The target is small ribosomal subunit protein bS6 from Chloroflexota.

Target sequence: MLIQPAPRIRPYELMVVLDPDLSPEQLDQTIERIKGVITSNGGQIQEVIPWGRRRFCYPIRKKMEGHYVLMRAEMPAPATASLERTLRITEEVLRHLLVRLDED

Starting nanobody, numbered sequentially along its chain: EVQLVESGGGLVQPGGSLRLSCAASGFDFLLYRMSWVRQAPGKGLEWIGRIYLGGSAIYNPSLKSLVTISRDNSKNTLYLQMNSLRAEDTATYYCARIDLVTRGMDYWGQGTTVTVSS

Here is the predicted structure of the unmutated complex.
């Protein structure tokens, strides 16, 4: 049996752009689901900063605006792959960007 | 089309302060990290720092005490505050967008010139 050392925990920012047609309840549920993906993969949520609705410069999936939510979280590097996969298949998420704050 | 327009440069006395602005248009500003870079006459490019989506910034260590980068996401505007300016801070200052994929600086403004002279 191989025991691998625990991966380093690193700080990240995640911006998600959510479907403008979500009800307030659906928006909250989607945010909580994304937080759950982070925590279930060994991460910890530091901040969730809703930016509200904002119009796009060009349509995304035929939508002209979206709900912007910034999340700050700490997570092990392997968790980022799971998070990225989940966000790509989550219909409520129009766009996302995950960046490591201490990179380079 | 992507546009970055710097402003706020000019002549300033040593010890003075100056705030530069960079107006962004043609792209979703909230989804991009941004950077400031300067070039003194006859010198190479010098990276000043970069700012993340929510406003956290990382700086060139040699400039960290002299500069502050901020962004106003509601106005699509990036700022560079410079304090205690010296003659060696004379340069053209550029803002640049950091590409999502390559992580290099893919679009640059025309620059704004700061001259520090007594």
């Amino acid at each position: 049996m191989l025991i691998q050392p625990a991966p380093r925990i690193r700080p990240y920012e995640l911006m998600v752009v959510l479907d403008p047609d979500l009800s307030p309840e659906q928006l909250d549920q989607t945010i909580e689901r994304i937080k759950g993906v982070i925590t279930s993969n060994g991460g910890q949520i530091q901040e969730v900063i809703p930016w509200g609705r904002r119009r796009f410069c060009y349509p995304i999936r035929k939508k002209m605006e979206g709900h912007y939510v910034l999340m700050r979280a700490e997570m092990p590097a392997p968790a980022t792959a799971s998070l990225e996969r989940t966000l790509r298949i989550t219909e409520e998420v129009l766009r996302h960007l995950l960046v490591r704050l201490d990179e380079d | 089309e992507v546009q970055l327009v710097e402003s706020g440069g000019g002549l300033v006395q040593p010890g003075g302060s100056l705030r530069l602005s960079c107006a962004a248009s043609g792209f979703d500003f909230l989804l991009y990290r941004m950077s400031w870079v300067r070039q003194a006459p006859g010198k190479g490019l010098e990276w000043i720092g970069r700012i993340y989506l929510g406003g956290s910034a990382i700086y060139n260590p040699s400039l960290k005490s002299l500069v502050t980068i901020s962004r106003d996401n509601s106005k699509n505007t990036l700022y560079l505050q410079m304090n205690s300016l010296r003659a060696e801070d004379t340069a053209t200052y550029y803002c640049a967008r950091i590409d999502l994929v390559t992580r290099g600086m893919d679009y640059w403004g025309q620059g704004t010139t700061v001259t520090v002279s007594s």

Every structure and outcome here is computed, and none is measured in a lab.

Binder G54, in CDR2, hydrogen-bonds through its backbone to target E13 and R72. Suppose G54E were present. Would the nanobody become a poorer binder?

Result: Yes, a far poorer one is predicted, and the starting design remains the reference. The variant cannot be reliably placed on the target. Glutamate may crowd this spot or repel target E13.

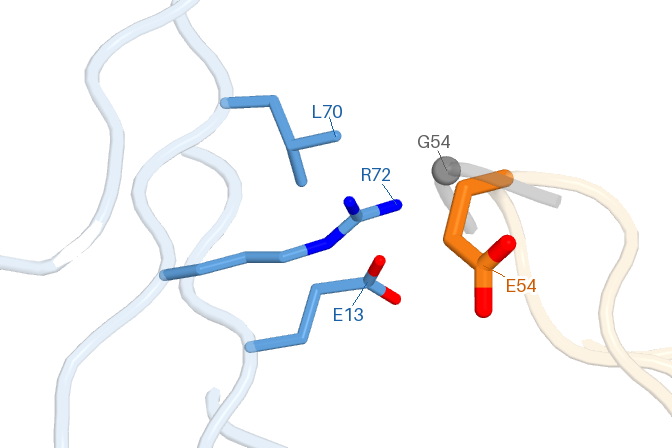
G54E, with the old side chain gray, the new one orange, and target E13, L70 and R72 blue. These views use one predicted model apiece and draw its polar contacts as dashes; the description keeps to bonds found in a majority of the models.

Binder Y52 rests against target V99 and L101 and hydrogen-bonds to the latter's backbone. What happens to binding in the Y52S variant?

Result: It likely goes up, and Y52S enters the reference. Serine hydrogen-bonds to target E13, while binder L30 gains contact with target M15, and binder L53 with target V99. The smaller residue may let these leucines settle closer.

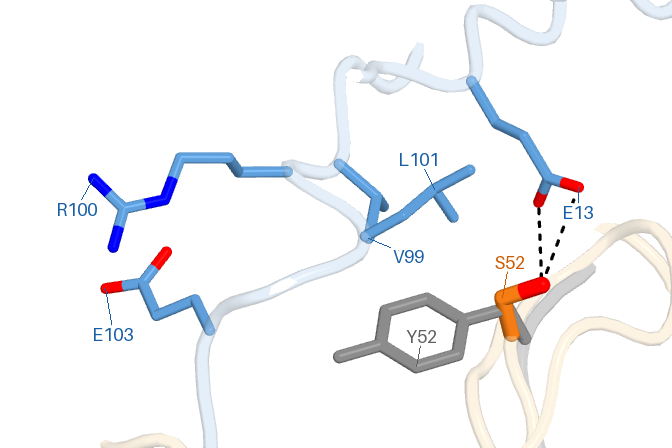
Y52S beside target E13, V99 and L101.

Binder D28, in CDR1, lies against target Y68 and hydrogen-bonds to it. Does the D28V variant hold on more tightly?

Result: Seemingly not; its predicted grip loosens greatly, and no dependable binding arrangement emerges. Valine's side chain cannot hydrogen-bond, which may explain the loss.

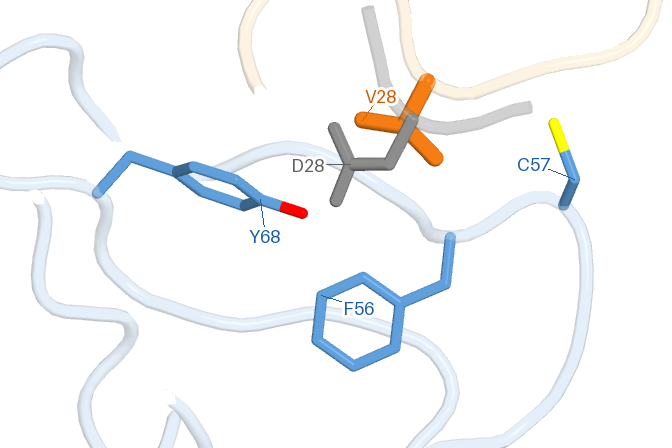
D28V beside target F56, C57 and Y68.

Binder R50 hydrogen-bonds to the backbone of target E103, with which binder R103 forms a salt bridge. Binder S52 bonds to target E13. If we make R50K+S52D+R103G, do we lose affinity?

Result: Yes, predicted affinity falls steeply, and the binder's placement is uncertain. Aspartate might repel target E13, but this round cannot separate the three substitutions.

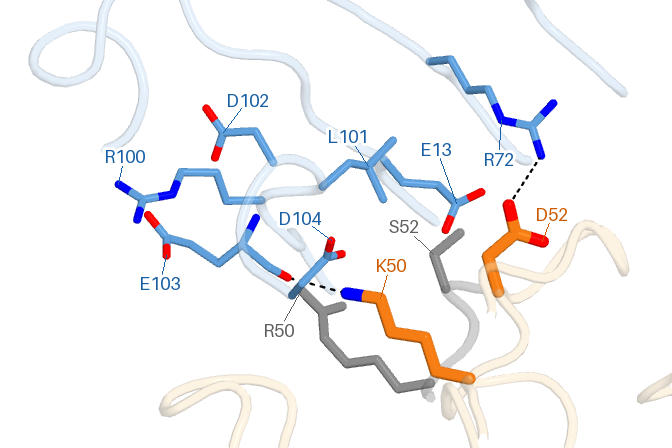
R50K+S52D beside target E13, L101 and E103.

Binder R33 touches target V99, while binder S52 and R103 pair with target E13 and E103, respectively. How does R33N+S52K+R103H change affinity?

Result: It probably lowers it sharply. Lysine might seem a natural partner for target E13, but the model yields no trustworthy complex, so the cause stays open.

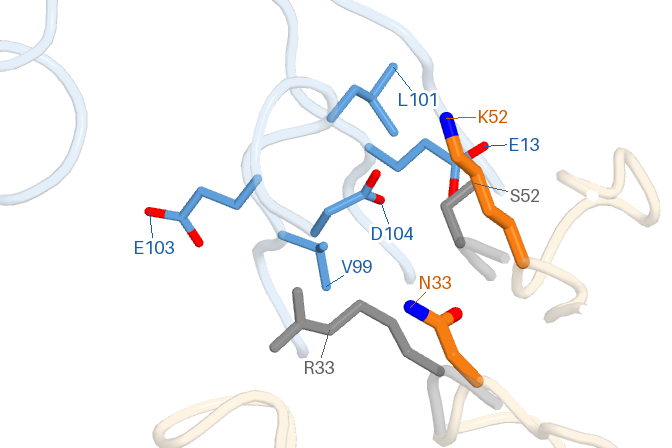
R33N+S52K beside target E13, V99 and E103.

Three binder leucines meet the target: L30 at target M15, R54 and Y68; L31 at target M15 and R95; and L53 at target L97 and V99, with a backbone bond to E13. Is L30I+L31W+L53I deleterious to binding?

Result: Yes, it is predicted to be. Tryptophan spreads onto target V17, Y68, H96 and L97, and binder D28 gains a salt bridge to target R95. However, binder I30 loses target M15, and binder I53 loses target V99 and the E13 bond. These losses may outweigh the gains.

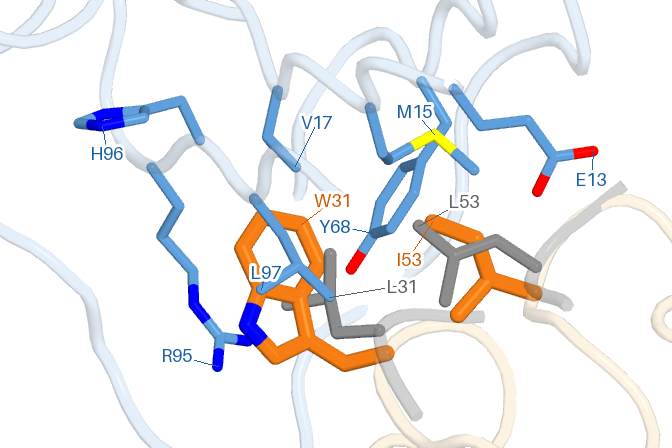
L31W+L53I beside target E13, M15, R95 and L97.

Binder R103, in CDR3, leans on target E103 in a salt bridge. Suppose R103G alone were present. Would the nanobody bind more poorly?

Result: No, it is predicted to be about as good as before, and the reference keeps arginine. Glycine makes no lasting target contact, so the bridge appears dispensable. The earlier R50K+S52D+R103G loss therefore probably involves R50K, S52D or both.

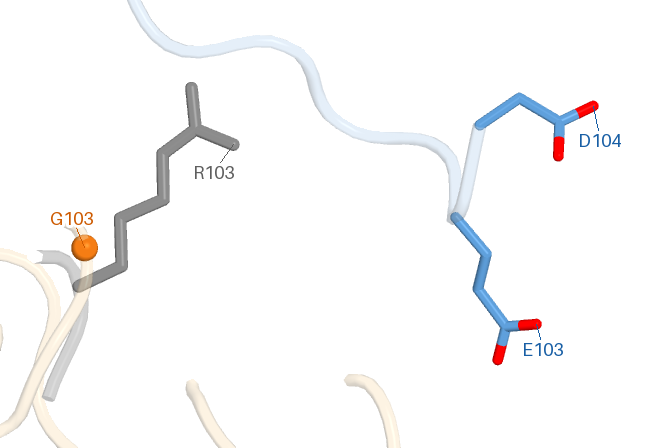
R103G beside target E103 and D104.

Binder G55, in CDR2, only grazes target E13 and R72. What happens to binding in the G55D variant?

Result: It likely goes up, and G55D is carried forward. Aspartate forms a salt bridge with target R72, and binder L31 reaches target V17. These gains seem to outweigh both the nearby negative charge of target E13 and the loss of binder G54's bond to target R72.

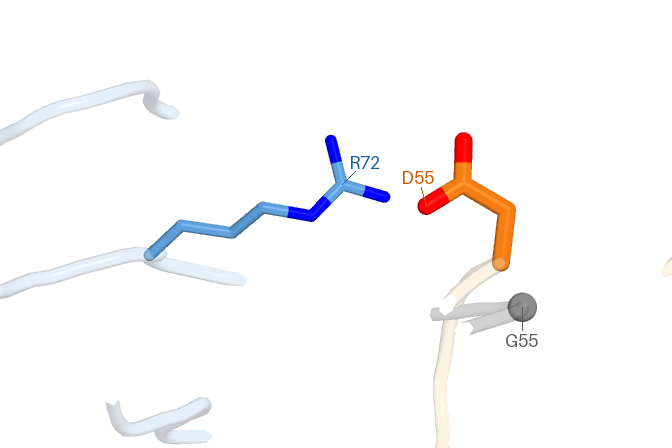
G55D beside target R72.

Binder L30, in CDR1, now nestles among target M15, W51, R54 and Y68. Does the L30I variant hold on more tightly?

Result: Seemingly not; its modelled grip loosens. Isoleucine touches the same residues, so the contacts do not explain the decline. Its branch next to the backbone may fit less comfortably.

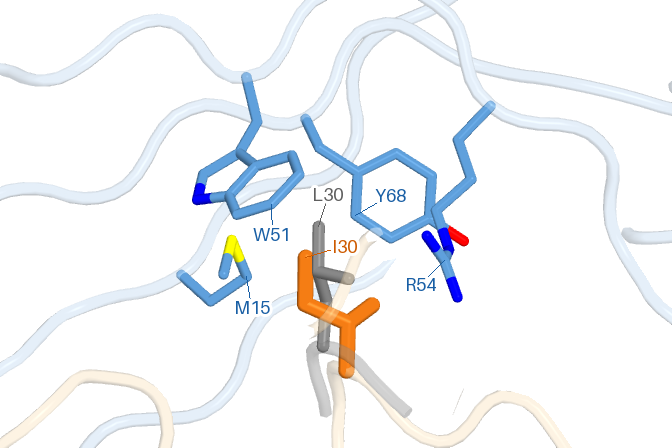
L30I beside target M15, W51, R54 and Y68.

Next door, binder L31 contacts target M15, V17 and R95. If we make L31I, do we lose affinity?

Result: Yes, computed affinity falls. Isoleucine keeps only target R95, and binder L30 also loses target M15. Side-chain shape seems to matter here as well as hydrophobicity.

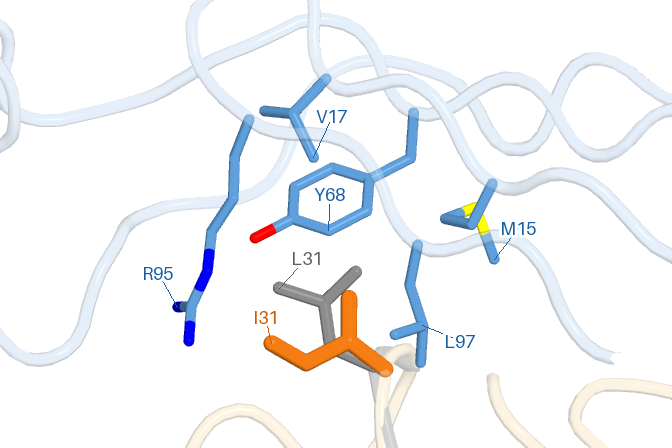
L31I beside target M15, V17 and R95.

Binder I58, in CDR2, just brushes the target's tail from L101 to D104. How does I58H change affinity?

Result: It probably leaves it about unchanged, and the reference stands. Histidine finds no stable partner, and binder R50 loses a hydrogen bond to the backbone of target L101. Position 58 appears peripheral.

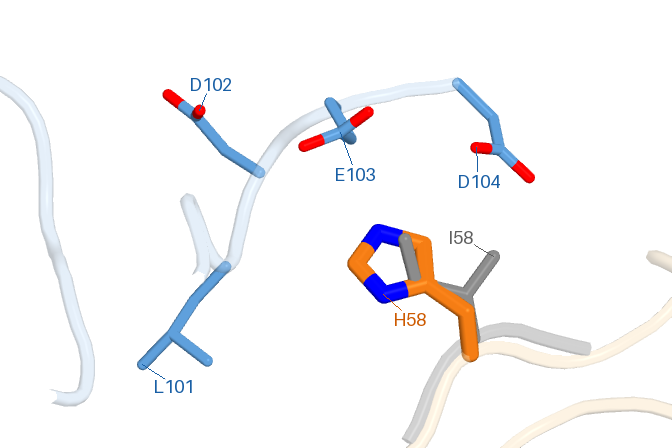
I58H beside target L101, D102, E103 and D104.

Binder R50 bonds to the backbone of target L101 and E103. Binder S52 and L53 both bond to target E13, and the leucine also covers target L97 and V99. Is R50F+S52H+L53R deleterious to binding?

Result: Yes, severely so in the prediction, which settles on no clear complex. Phenylalanine cannot make arginine's hydrogen bonds, histidine adds bulk, and arginine brings charge to a hydrophobic patch. Any of these could contribute.

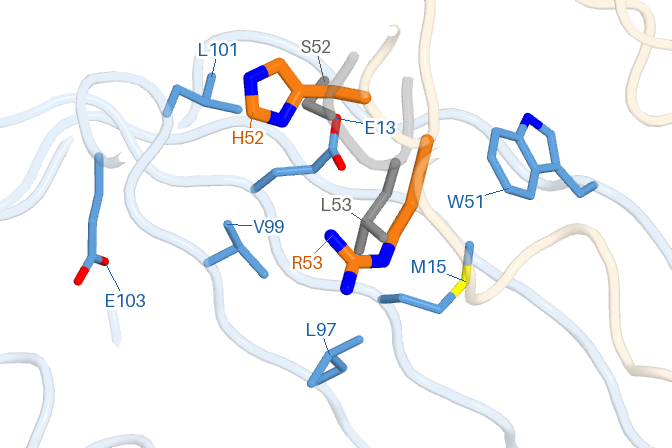
S52H+L53R beside target E13, M15, L97 and V99.

Binder S56, in CDR2, sits against target L101. Suppose S56M were present. Would the nanobody become a poorer binder?

Result: No, it is expected to bind about as well, and the reference keeps serine. Methionine also touches target L101, while binder L31 trades target V17 for L97. The longer side chain finds no new partner, perhaps explaining why little changes.

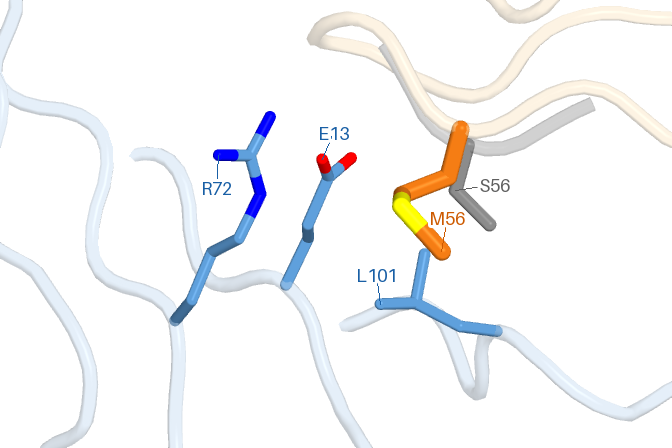
S56M beside target E13, R72 and L101.

Binder L30 offers a nonpolar side chain to target M15, W51, R54 and Y68. What happens to binding in the L30Q variant?

Result: It likely goes down a great deal. Glutamine keeps only target Y68, to which it hydrogen-bonds, and binder L31 loses target M15 and V17. Binder D28 gains a bond to the backbone of target C57, but new polar contacts apparently cannot replace the hydrophobic packing.

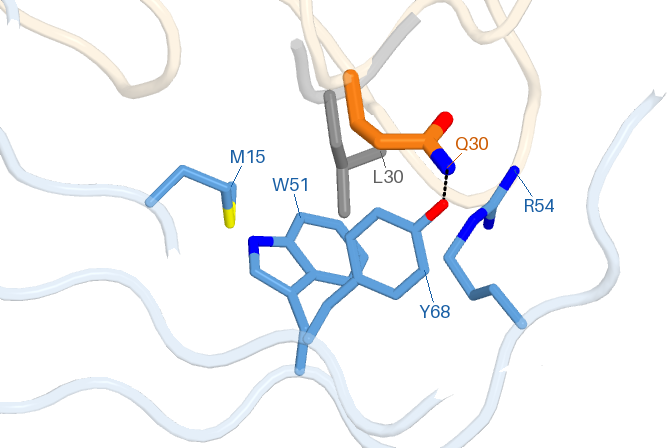
L30Q beside target M15, W51, R54 and Y68.

In the reference, binder L30 occupies that same patch, binder G54 bonds to target E13, and binder R103 pairs with target E103. Does the L30T+G54T+R103N variant hold on more tightly?

Result: Seemingly not; its predicted grip is far weaker, with no reliable placement. Since the arginine seemed dispensable earlier, suspicion falls on the threonines, which may pack poorly at 30 and crowd 54. Neither is tested alone.

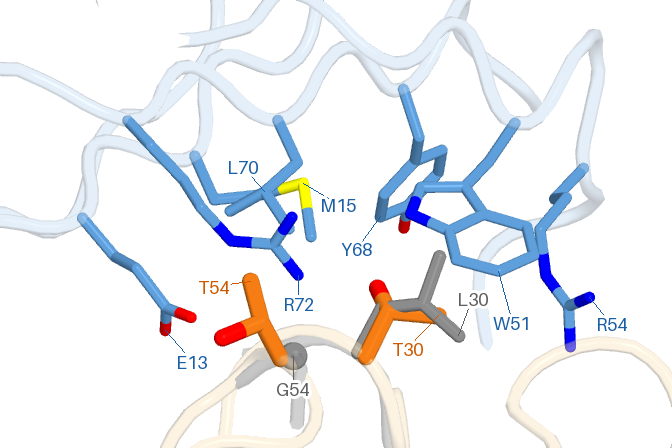
L30T+G54T, laid onto the earlier design's pose, beside target E13, M15, Y68 and R72.

Binder L31 touches target M15, V17 and R95, binder S56 touches target L101, and binder R103 bridges to target E103. If we make L31M+S56R+R103K, do we lose affinity?

Result: No, we are predicted to gain it, and all three substitutions join the reference. Methionine contacts target M15, Y68, R95 and H96. The new arginine lies against target L101 and R72, despite sharing the latter's charge, while lysine scarcely reaches target E103. Flexible methionine may follow the surface better, and arginine may add useful packing, but no single substitution can be credited.

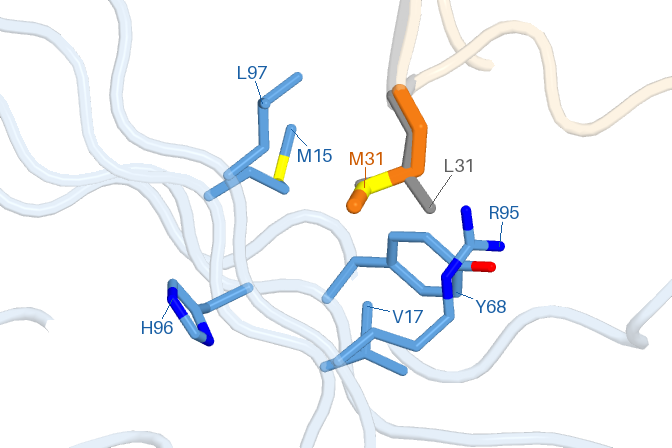
L31M beside target M15, Y68, R95 and H96.

The best design overall carries L31M+Y52S+G55D+S56R+R103K and is predicted to bind far better than the starting nanobody.

Final sequence: EVQLVESGGGLVQPGGSLRLSCAASGFDFLMYRMSWVRQAPGKGLEWIGRISLGDRAIYNPSLKSLVTISRDNSKNTLYLQMNSLRAEDTATYYCARIDLVTKGMDYWGQGTTVTVSS

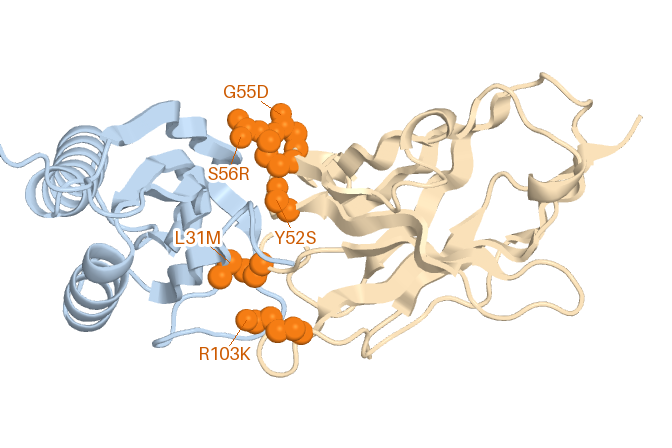
The final complex, with the target pale blue, the binder pale orange, and side chains that differ from the start as orange spheres.

The predictions favor a binder that covers the target's strands with well-shaped hydrophobic side chains. In CDR1, that means leucine at 30, against target M15, W51, R54 and Y68, and leucine or, as in the best design, methionine at 31. Aspartate at 28 supplies polar contacts with target Y68 and R95.

In CDR2, they favor serine at 52 and glycine at 54 bonding to target E13, leucine at 53 over target M15, L97 and V99, and aspartate at 55 pairing with target R72. The best design also keeps contacts from binder R33, R50, N73, N76 and L100, whose individual worth is untested. Binder positions 56, 58 and 103 appear more tolerant.

The predictions argue against isoleucine at binder position 30 or 31, polar glutamine at 30, valine at 28 and glutamate at 54. Charged or bulky replacements at 52 and 53 also look risky, although they appear only alongside other substitutions.